# Redesigning an antibody Fv against a SiaC family protein

The target was a bacterial SiaC family regulatory phosphoprotein domain-containing protein.

Target sequence: MESLKIEGSHGAFFVPFVDFNANSGRCELSGESYLENTSEFYDKLLEWLETYMENIKKPIYFNIKLTYFNTSSSRAILDILNLLKSYEDDGGQIRVNWYYEEDDLDMEEEIEDYIFDTDLDINKKAF

Starting Fv, with the heavy (H:) and light (L:) chains each numbered sequentially: VH: QVQLQESGPGLVKPSETLSLTCTVSGFPISFFPLHWVRQAPGKGLEWLGVILYDGTTYYNTPFTSRLTISVDTSKNQFSLKLSSVTAADTAVYYCARGKGLALDHWGQGTLVTVSS VL: EIVLTQSPDFQSVTPKEKVTITCRASQSVRDLLHWYQQKPDQSPKLLIKHISKLESGIPSRFSGSGSGTDFTLTINSLEAEDAATYYCQQFSNYPVTFGQGTKLEIK

Backbone model:
Amino acid sequence: MESLKIEGSHGAFFVPFVDFNANSGRCELSGESYLENTSEFYDKLLEWLETYMENIKKPIYFNIKLTYFNTSSSRAILDILNLLKSYEDDGGQIRVNWYYEEDDLDMEEEIEDYIFDTDLDINKKAF
Amino acid sequence: QVQLQESGPGLVKPSETLSLTCTVSGFPISFFPLHWVRQAPGKGLEWLGVILYDGTTYYNTPFTSRLTISVDTSKNQFSLKLSSVTAADTAVYYCARGKGLALDHWGQGTLVTVSS
Amino acid sequence: EIVLTQSPDFQSVTPKEKVTITCRASQSVRDLLHWYQQKPDQSPKLLIKHISKLESGIPSRFSGSGSGTDFTLTINSLEAEDAATYYCQQFSNYPVTFGQGTKLEIK
Repeated sequence: MESLKIEGSHGAFFVPFVDFNANSGRCELSGESYLENTSEFYDKLLEWLETYMENIKKPIYFNIKLTYFNTSSSRAILDILNLLKSYEDDGGQIRVNWYYEEDDLDMEEEIEDYIFDTDLDINKKAF
Repeated sequence: QVQLQESGPGLVKPSETLSLTCTVSGFPISFFPLHWVRQAPGKGLEWLGVILYDGTTYYNTPFTSRLTISVDTSKNQFSLKLSSVTAADTAVYYCARGKGLALDHWGQGTLVTVSS
Repeated sequence: EIVLTQSPDFQSVTPKEKVTITCRASQSVRDLLHWYQQKPDQSPKLLIKHISKLESGIPSRFSGSGSGTDFTLTINSLEAEDAATYYCQQFSNYPVTFGQGTKLEIK
């Protein structure tokens, strides 16, 4: 399968940077997420991950460096985290790192809510 | 602690290039959009432009032919160059960090006077 | 270009009173409307983001409301330290634009 790379778009909406490497299982999602069509964007990410989990079946190292995301993005991110959790429950190996600002209390609270909702061990990396 | 600080010459001659540097600390410079805003004496705020995390720039329409914003991630700096300046470019220049499409941290500002 | 028009341009106010500043956009800015405070000889400071969300460390006497094209910054029980110029700002479309400012002075 091919790696997934999205450079983003910076018009009236902000599209995150995506770099999902099929050879290493290293996945990056970074920038800001404020999209006109949230499902169109995030469905590509979900489909890639599902294909990797079904066909490659190797570890996934998922790195989140989102500094801002709106409400519609929040649901799509939950779907990704639930998919990662289901892979782990089925015997897959995952490592999730979420980079956030130490003083961004709202982001820290959001990450804690995701941990509670998904039961996923997310490594919080304060900077 | 997030900090931004402008530096550069306070006096520039007409027709020359105004050049400023913003030094940042307390955050990875490549994680956030970085803006320049100016304020002429006694006037309001005027947005000049932004450089995004991938190096893409957007400039306010009056400045598209004269303005260059660039970043040097190894020095934690981004810069502004405004060519062919006139007295109308006399202002306090601010660098600011973008987050959630707002400007959440600002430098202290530096006055640049364009005069013979 | 989206024009933001603030009202009033200037207001002389008494401490402990309620103050209301308006910002009107020439077209919808969705929820991408923010408010800044600038005290004399200081840089602007973000007060409120996305219409109504208070920035960390900002006193609860500040609030924001509105939708689409019509927005309001409210200061309940004004303090002397609130004497400043207030700006609204949109980032719904490029270029980023600010309102012309509203200056508050204490009587």

All structures and outcomes here were computed from models of the interface, not measured.

## Round 1: H:D54N + L:F91H

H:D54N + L:F91H yielded a binder predicted to grip the target more firmly than the starting Fv, and it became the parent. In CDR-H2, H:D54 had hydrogen-bonded to target H10, whereas the asparagine only grazed target E7 and G8. H10 picked up a hydrogen bond from L:Y94 instead. In CDR-L3, L:H91 lay against target F14, as the phenylalanine had. Either replacement could have been responsible for the gain.

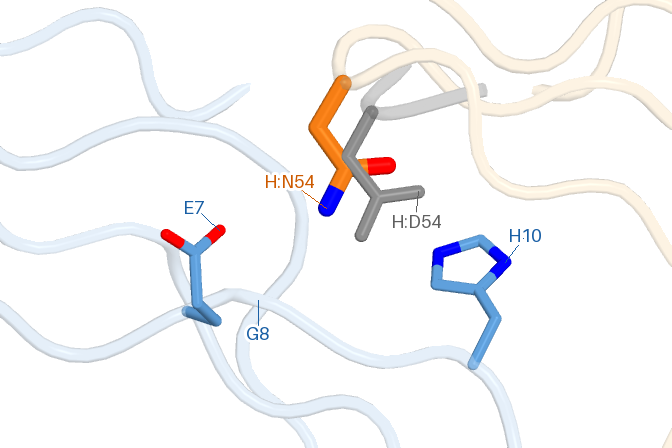
H:D54N beside target E7, G8 and H10, with the old side chain gray, the new one orange and target residues blue. Each close-up shows one of several predicted models, with close polar atoms joined by dashes; the text goes by what most predictions agree on, which may be fewer bonds.

## Round 2: H:K99R + L:R30G

The H:K99R + L:R30G variant lost a great deal of predicted affinity and was dropped. In the parent, H:K99 of CDR-H3 formed salt bridges with target E101 and D104, while L:R30 of CDR-L1 hydrogen-bonded to the backbone of target A12 and leaned on F13. The variant could not be placed reliably, so its contacts were unknown. Arginine preserves the charge while glycine removes a whole side chain, which made L:R30G the more obvious suspect without clearing H:K99R.

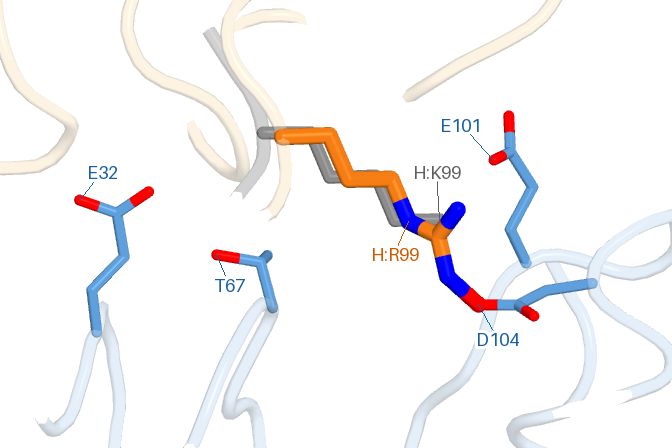
H:K99R with target E32, T67, E101 and D104.

## Round 3: H:F31Y + L:Y94N

The modelled grip of the H:F31Y + L:Y94N variant neither tightened nor loosened appreciably, so the parent stayed. In CDR-H1, H:Y31 kept the packing against target K65 and F127. L:N94 gave up the tyrosine's packing on target H10 and G11 but hydrogen-bonded to the H10 backbone. New contacts elsewhere, including H:Y53 with target F17 and L:N93 with target A12, may have compensated.

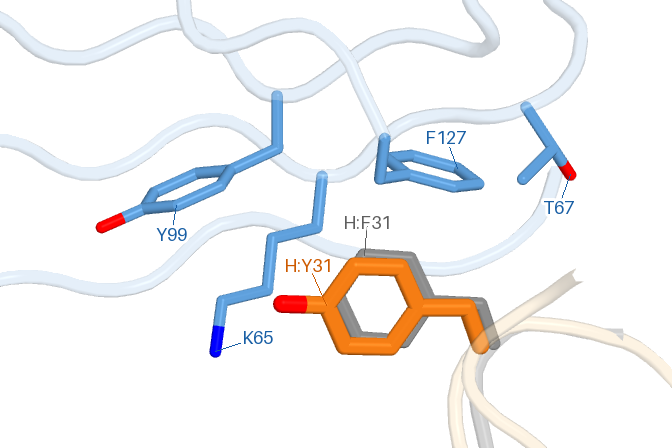
H:F31Y with target K65, T67, Y99 and F127.

## Round 4: H:L101G

Once edited by H:L101G, the binder was predicted to bind far more strongly, and this became the parent. The CDR-H3 leucine had rested on target F14, while the glycine only brushed F14 and E32. L:L32 now reached F14 and H:F32 packed against target E101, although target H10 lost its contact with H:Y58 and a hydrogen bond from L:Y94. Removing the leucine may have relieved crowding, or freed the loop backbone so that its neighbours could settle closer.

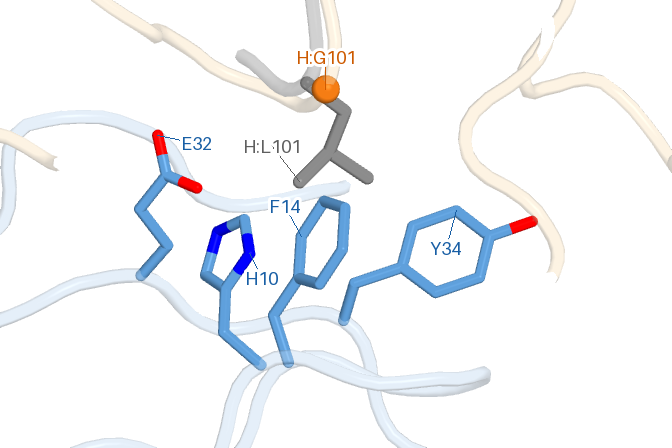
H:L101G with target H10, F14, E32 and Y34.

## Round 5: H:F31Y + H:G100D

H:F31Y + H:G100D greatly weakened computed binding and was not kept. H:Y31 again lay on target K65 and F127. In CDR-H3, H:D100 retained the backbone hydrogen bond to target E32, but it now touched target Y68, which lost its contact with L:H50. Since H:F31Y had appeared tolerable in round 3, the aspartate was the likelier cause, adding both bulk and a negative charge near a glutamate.

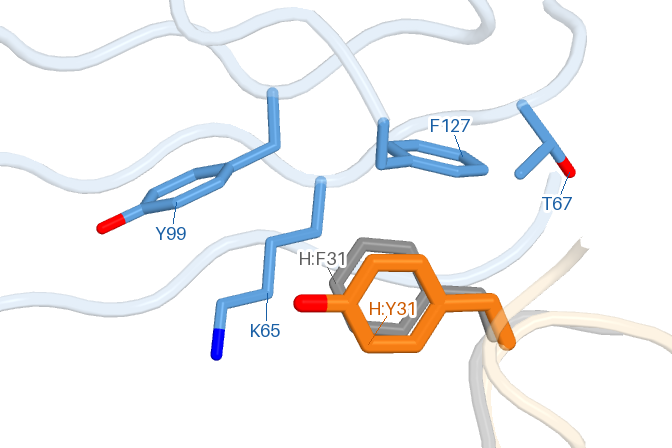
H:F31Y shown against target K65, T67, Y99 and F127.

## Round 6: H:N54Y + L:R30G

H:N54Y + L:R30G gave a binder expected to hold the target less firmly than the parent, which was retained. H:Y54 packed against target F17, a fuller contact than the asparagine had made. L:G30, however, had no stable partner in place of the arginine's target A12 and F13. That loss plausibly outweighed anything the new ring offered.

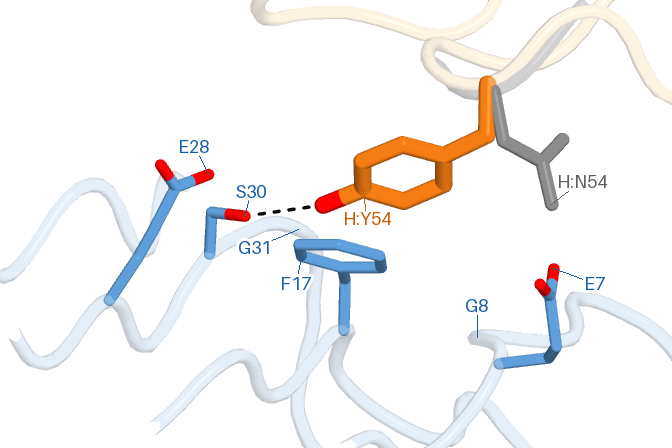
H:N54Y with target E7, G8, F17, E28, S30 and G31.

## Round 7: H:F31E + L:R30G

The H:F31E + L:R30G variant suffered a large fall in predicted affinity and was set aside. H:E31 traded packing on target K65 and F127 for a salt bridge to K65, and L:G30 again let go of target A12 and F13. An exposed ion pair often repays little of the cost of losing nonpolar packing, so both replacements may have hurt.

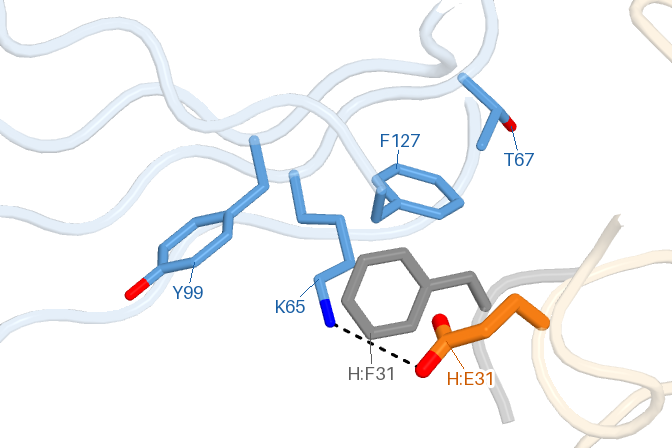
H:F31E with target K65, T67, Y99 and F127.

## Round 8: H:F32H + L:R30V + L:L32Y

With H:F32H + L:R30V + L:L32Y, the modelled grip loosened sharply, and the parent stood. In CDR-H1, H:H32 gained a hydrogen bond to target E101 but lost F127. In CDR-L1, L:V30 made neither of the arginine's contacts, and L:Y32 kept target Y34 but lost F14. The salt bridge from L:K53 to target D106 also disappeared. With losses on both chains, no single replacement could be blamed.

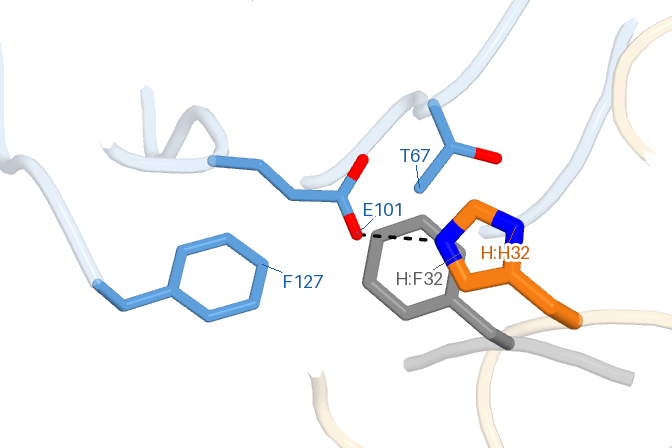
H:F32H with target T67, E101 and F127.

## Round 9: H:F31Q + H:G100I

Carrying H:F31Q + H:G100I, the binder was predicted to bind far less strongly, and neither replacement was kept. The Fv adopted a different pose: H:Q31 met target K57, while H:I100 lay on target M53 and made a backbone hydrogen bond to D90. The move suggested that the original site no longer suited these loops.

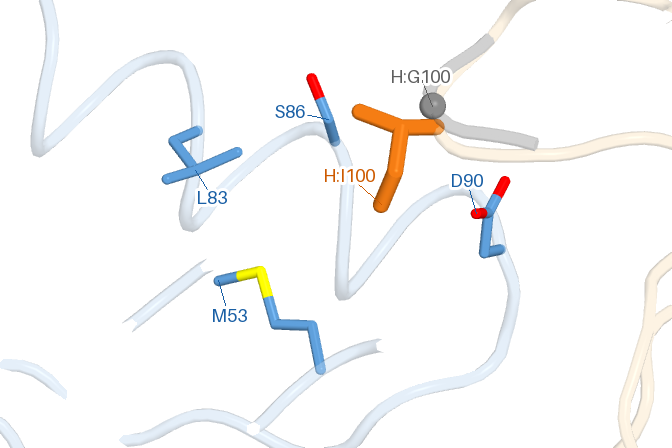
H:G100I with target M53, L83, S86 and D90, the old binder superimposed on the new pose.

## Round 10: H:F31M + H:G100Y + L:N93P

H:F31M + H:G100Y + L:N93P severely weakened predicted binding and was discarded. The heavy chain again moved, H:M31 to target K57 and H:Y100 to target D90. L:P93 made no lasting contact, and CDR-L1 lost contacts with target F13 and Y34. As in round 9, a bulky residue at H:100 was a plausible but unisolated cause.

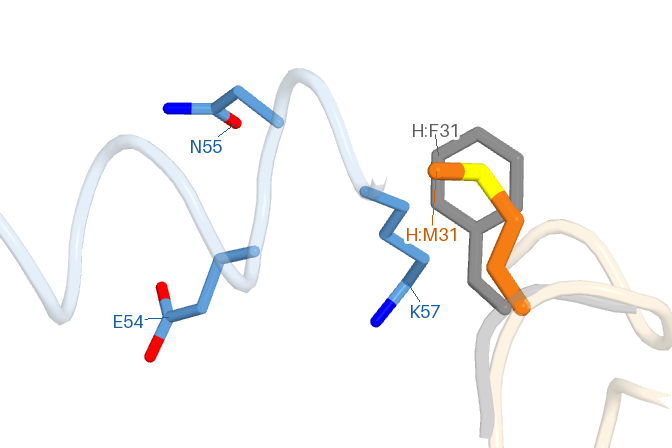
H:F31M with target E54, N55 and K57, the old binder superimposed on the new pose.

## Round 11: H:F31I + L:N93P

H:F31I + L:N93P produced a binder computed to grip about as firmly as the parent, which remained in place. H:I31 held target F127 but not K65, while L:P93 in CDR-L3 settled against target A12, which the asparagine had only skimmed. These small changes may have cancelled. The result also argued against the proline alone explaining round 10.

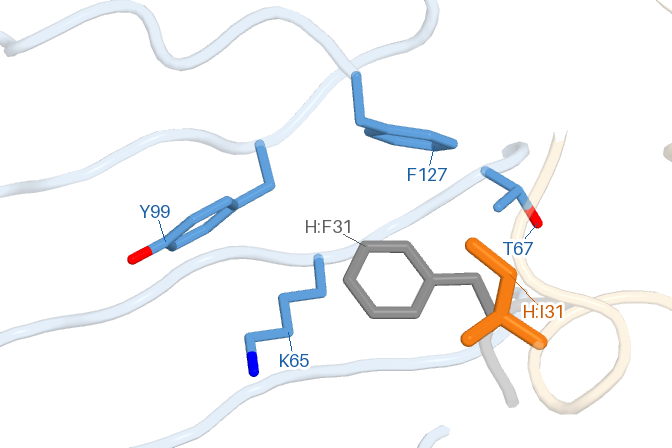
H:F31I with target K65, T67, Y99 and F127.

## Round 12: H:G100W

The H:G100W variant lost much of its predicted affinity and was rejected. The backbone hydrogen bond to target E32 survived, and the indole packed against target F14 and Y68. But the light chain lost the packing of L:D31 on target Y34 and of L:H50 on Y68, along with the L:K53 salt bridge to target D106. The tryptophan seemed to act as a wedge, making its own contacts at its neighbours' expense.

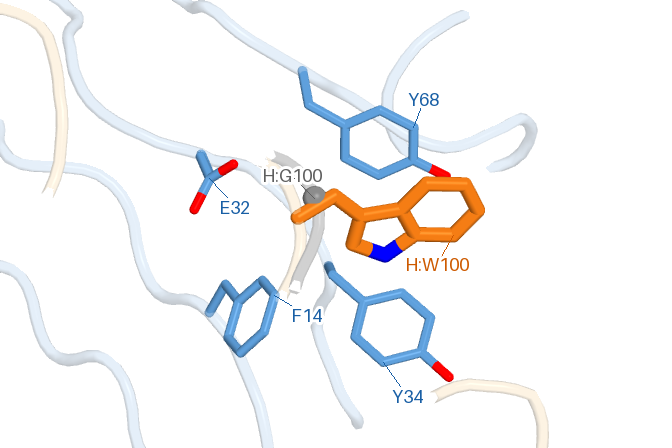
H:G100W with target F14, E32, Y34 and Y68.

## Round 13: H:G100T

The computed grip of the H:G100T variant loosened greatly, so the glycine stayed. Threonine kept the backbone bond to target E32 and touched Y68, while L:D31 lost its packing on target Y34. So modest a change in contacts did not fully explain the penalty. The position may lack room for a side chain, or need backbone angles that only glycine adopts comfortably.

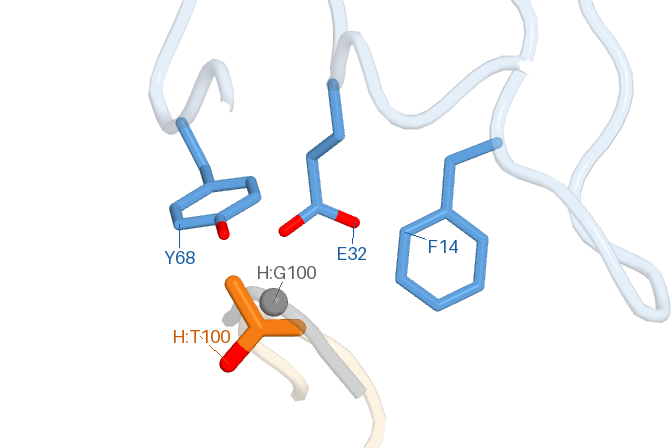
H:G100T with target F14, E32 and Y68.

## Round 14: H:I29L + H:F31W + H:T56S

H:I29L + H:F31W + H:T56S strengthened predicted binding and was carried forward. H:W31 kept target K65 and F127 and extended to Y99. Neither H:29 in CDR-H1 nor H:56 in CDR-H2 consistently touched the target, before or after. The broader aromatic surface was the simplest explanation, though indirect effects of the other two replacements could not be excluded.

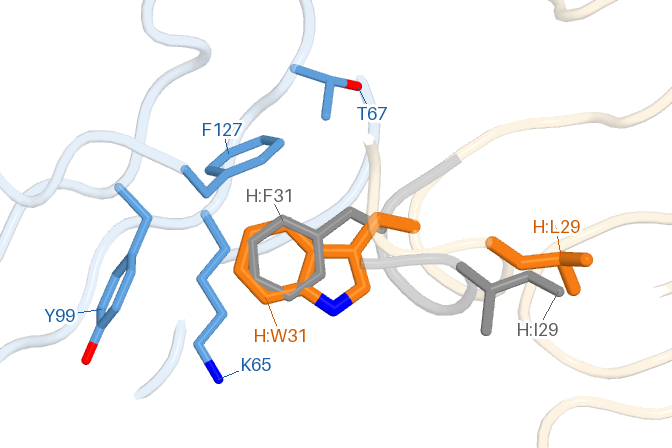
H:F31W and H:I29L with target K65, T67, Y99 and F127.

## The final design and what the target favored

The best design came from round 14 and combined H:I29L + H:F31W + H:D54N + H:T56S + H:L101G + L:F91H. It was predicted to bind far better than the starting Fv, with a confidently modelled interface.

Final sequence: VH: QVQLQESGPGLVKPSETLSLTCTVSGFPLSWFPLHWVRQAPGKGLEWLGVILYNGSTYYNTPFTSRLTISVDTSKNQFSLKLSSVTAADTAVYYCARGKGGALDHWGQGTLVTVSS VL: EIVLTQSPDFQSVTPKEKVTITCRASQSVRDLLHWYQQKPDQSPKLLIKHISKLESGIPSRFSGSGSGTDFTLTINSLEAEDAATYYCQQHSNYPVTFGQGTKLEIK

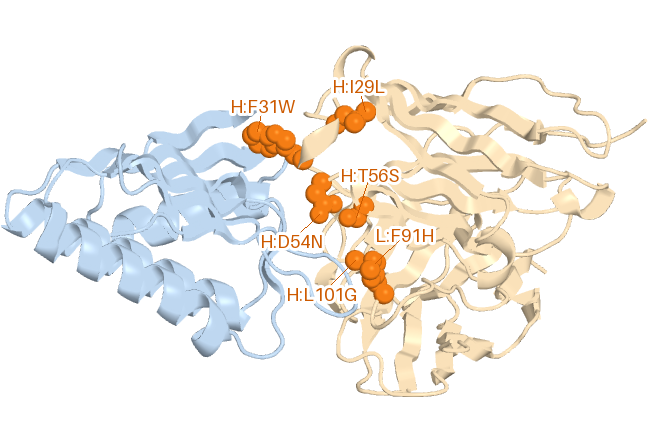
The final complex, with the target pale blue, the binder pale orange and side chains that differ from the start as orange spheres.

The predictions favored large nonpolar side chains at H:31 and H:32, ultimately tryptophan and phenylalanine, over target K65, T67, Y99 and F127. Basic H:R97, H:K99 and L:K53 met the acidic target residues E101, D104 and D106, although none was tested alone. L:R30 held target A12 and F13, and every variant lacking that arginine did worse, always alongside other replacements. L:D31, L:L32 and L:H91 covered target Y34 and F14, L:H50 lay on Y68, and L:Y94 engaged H10 and G11.

The clearest preference was for glycine at H:100 and H:101, where CDR-H3 bonded to target E32 through its backbone. The models disfavored a side chain at H:100 and, less conclusively, glutamate or glutamine at H:31. Extra contacts from a larger residue brought no predicted benefit when they cost the light chain its own.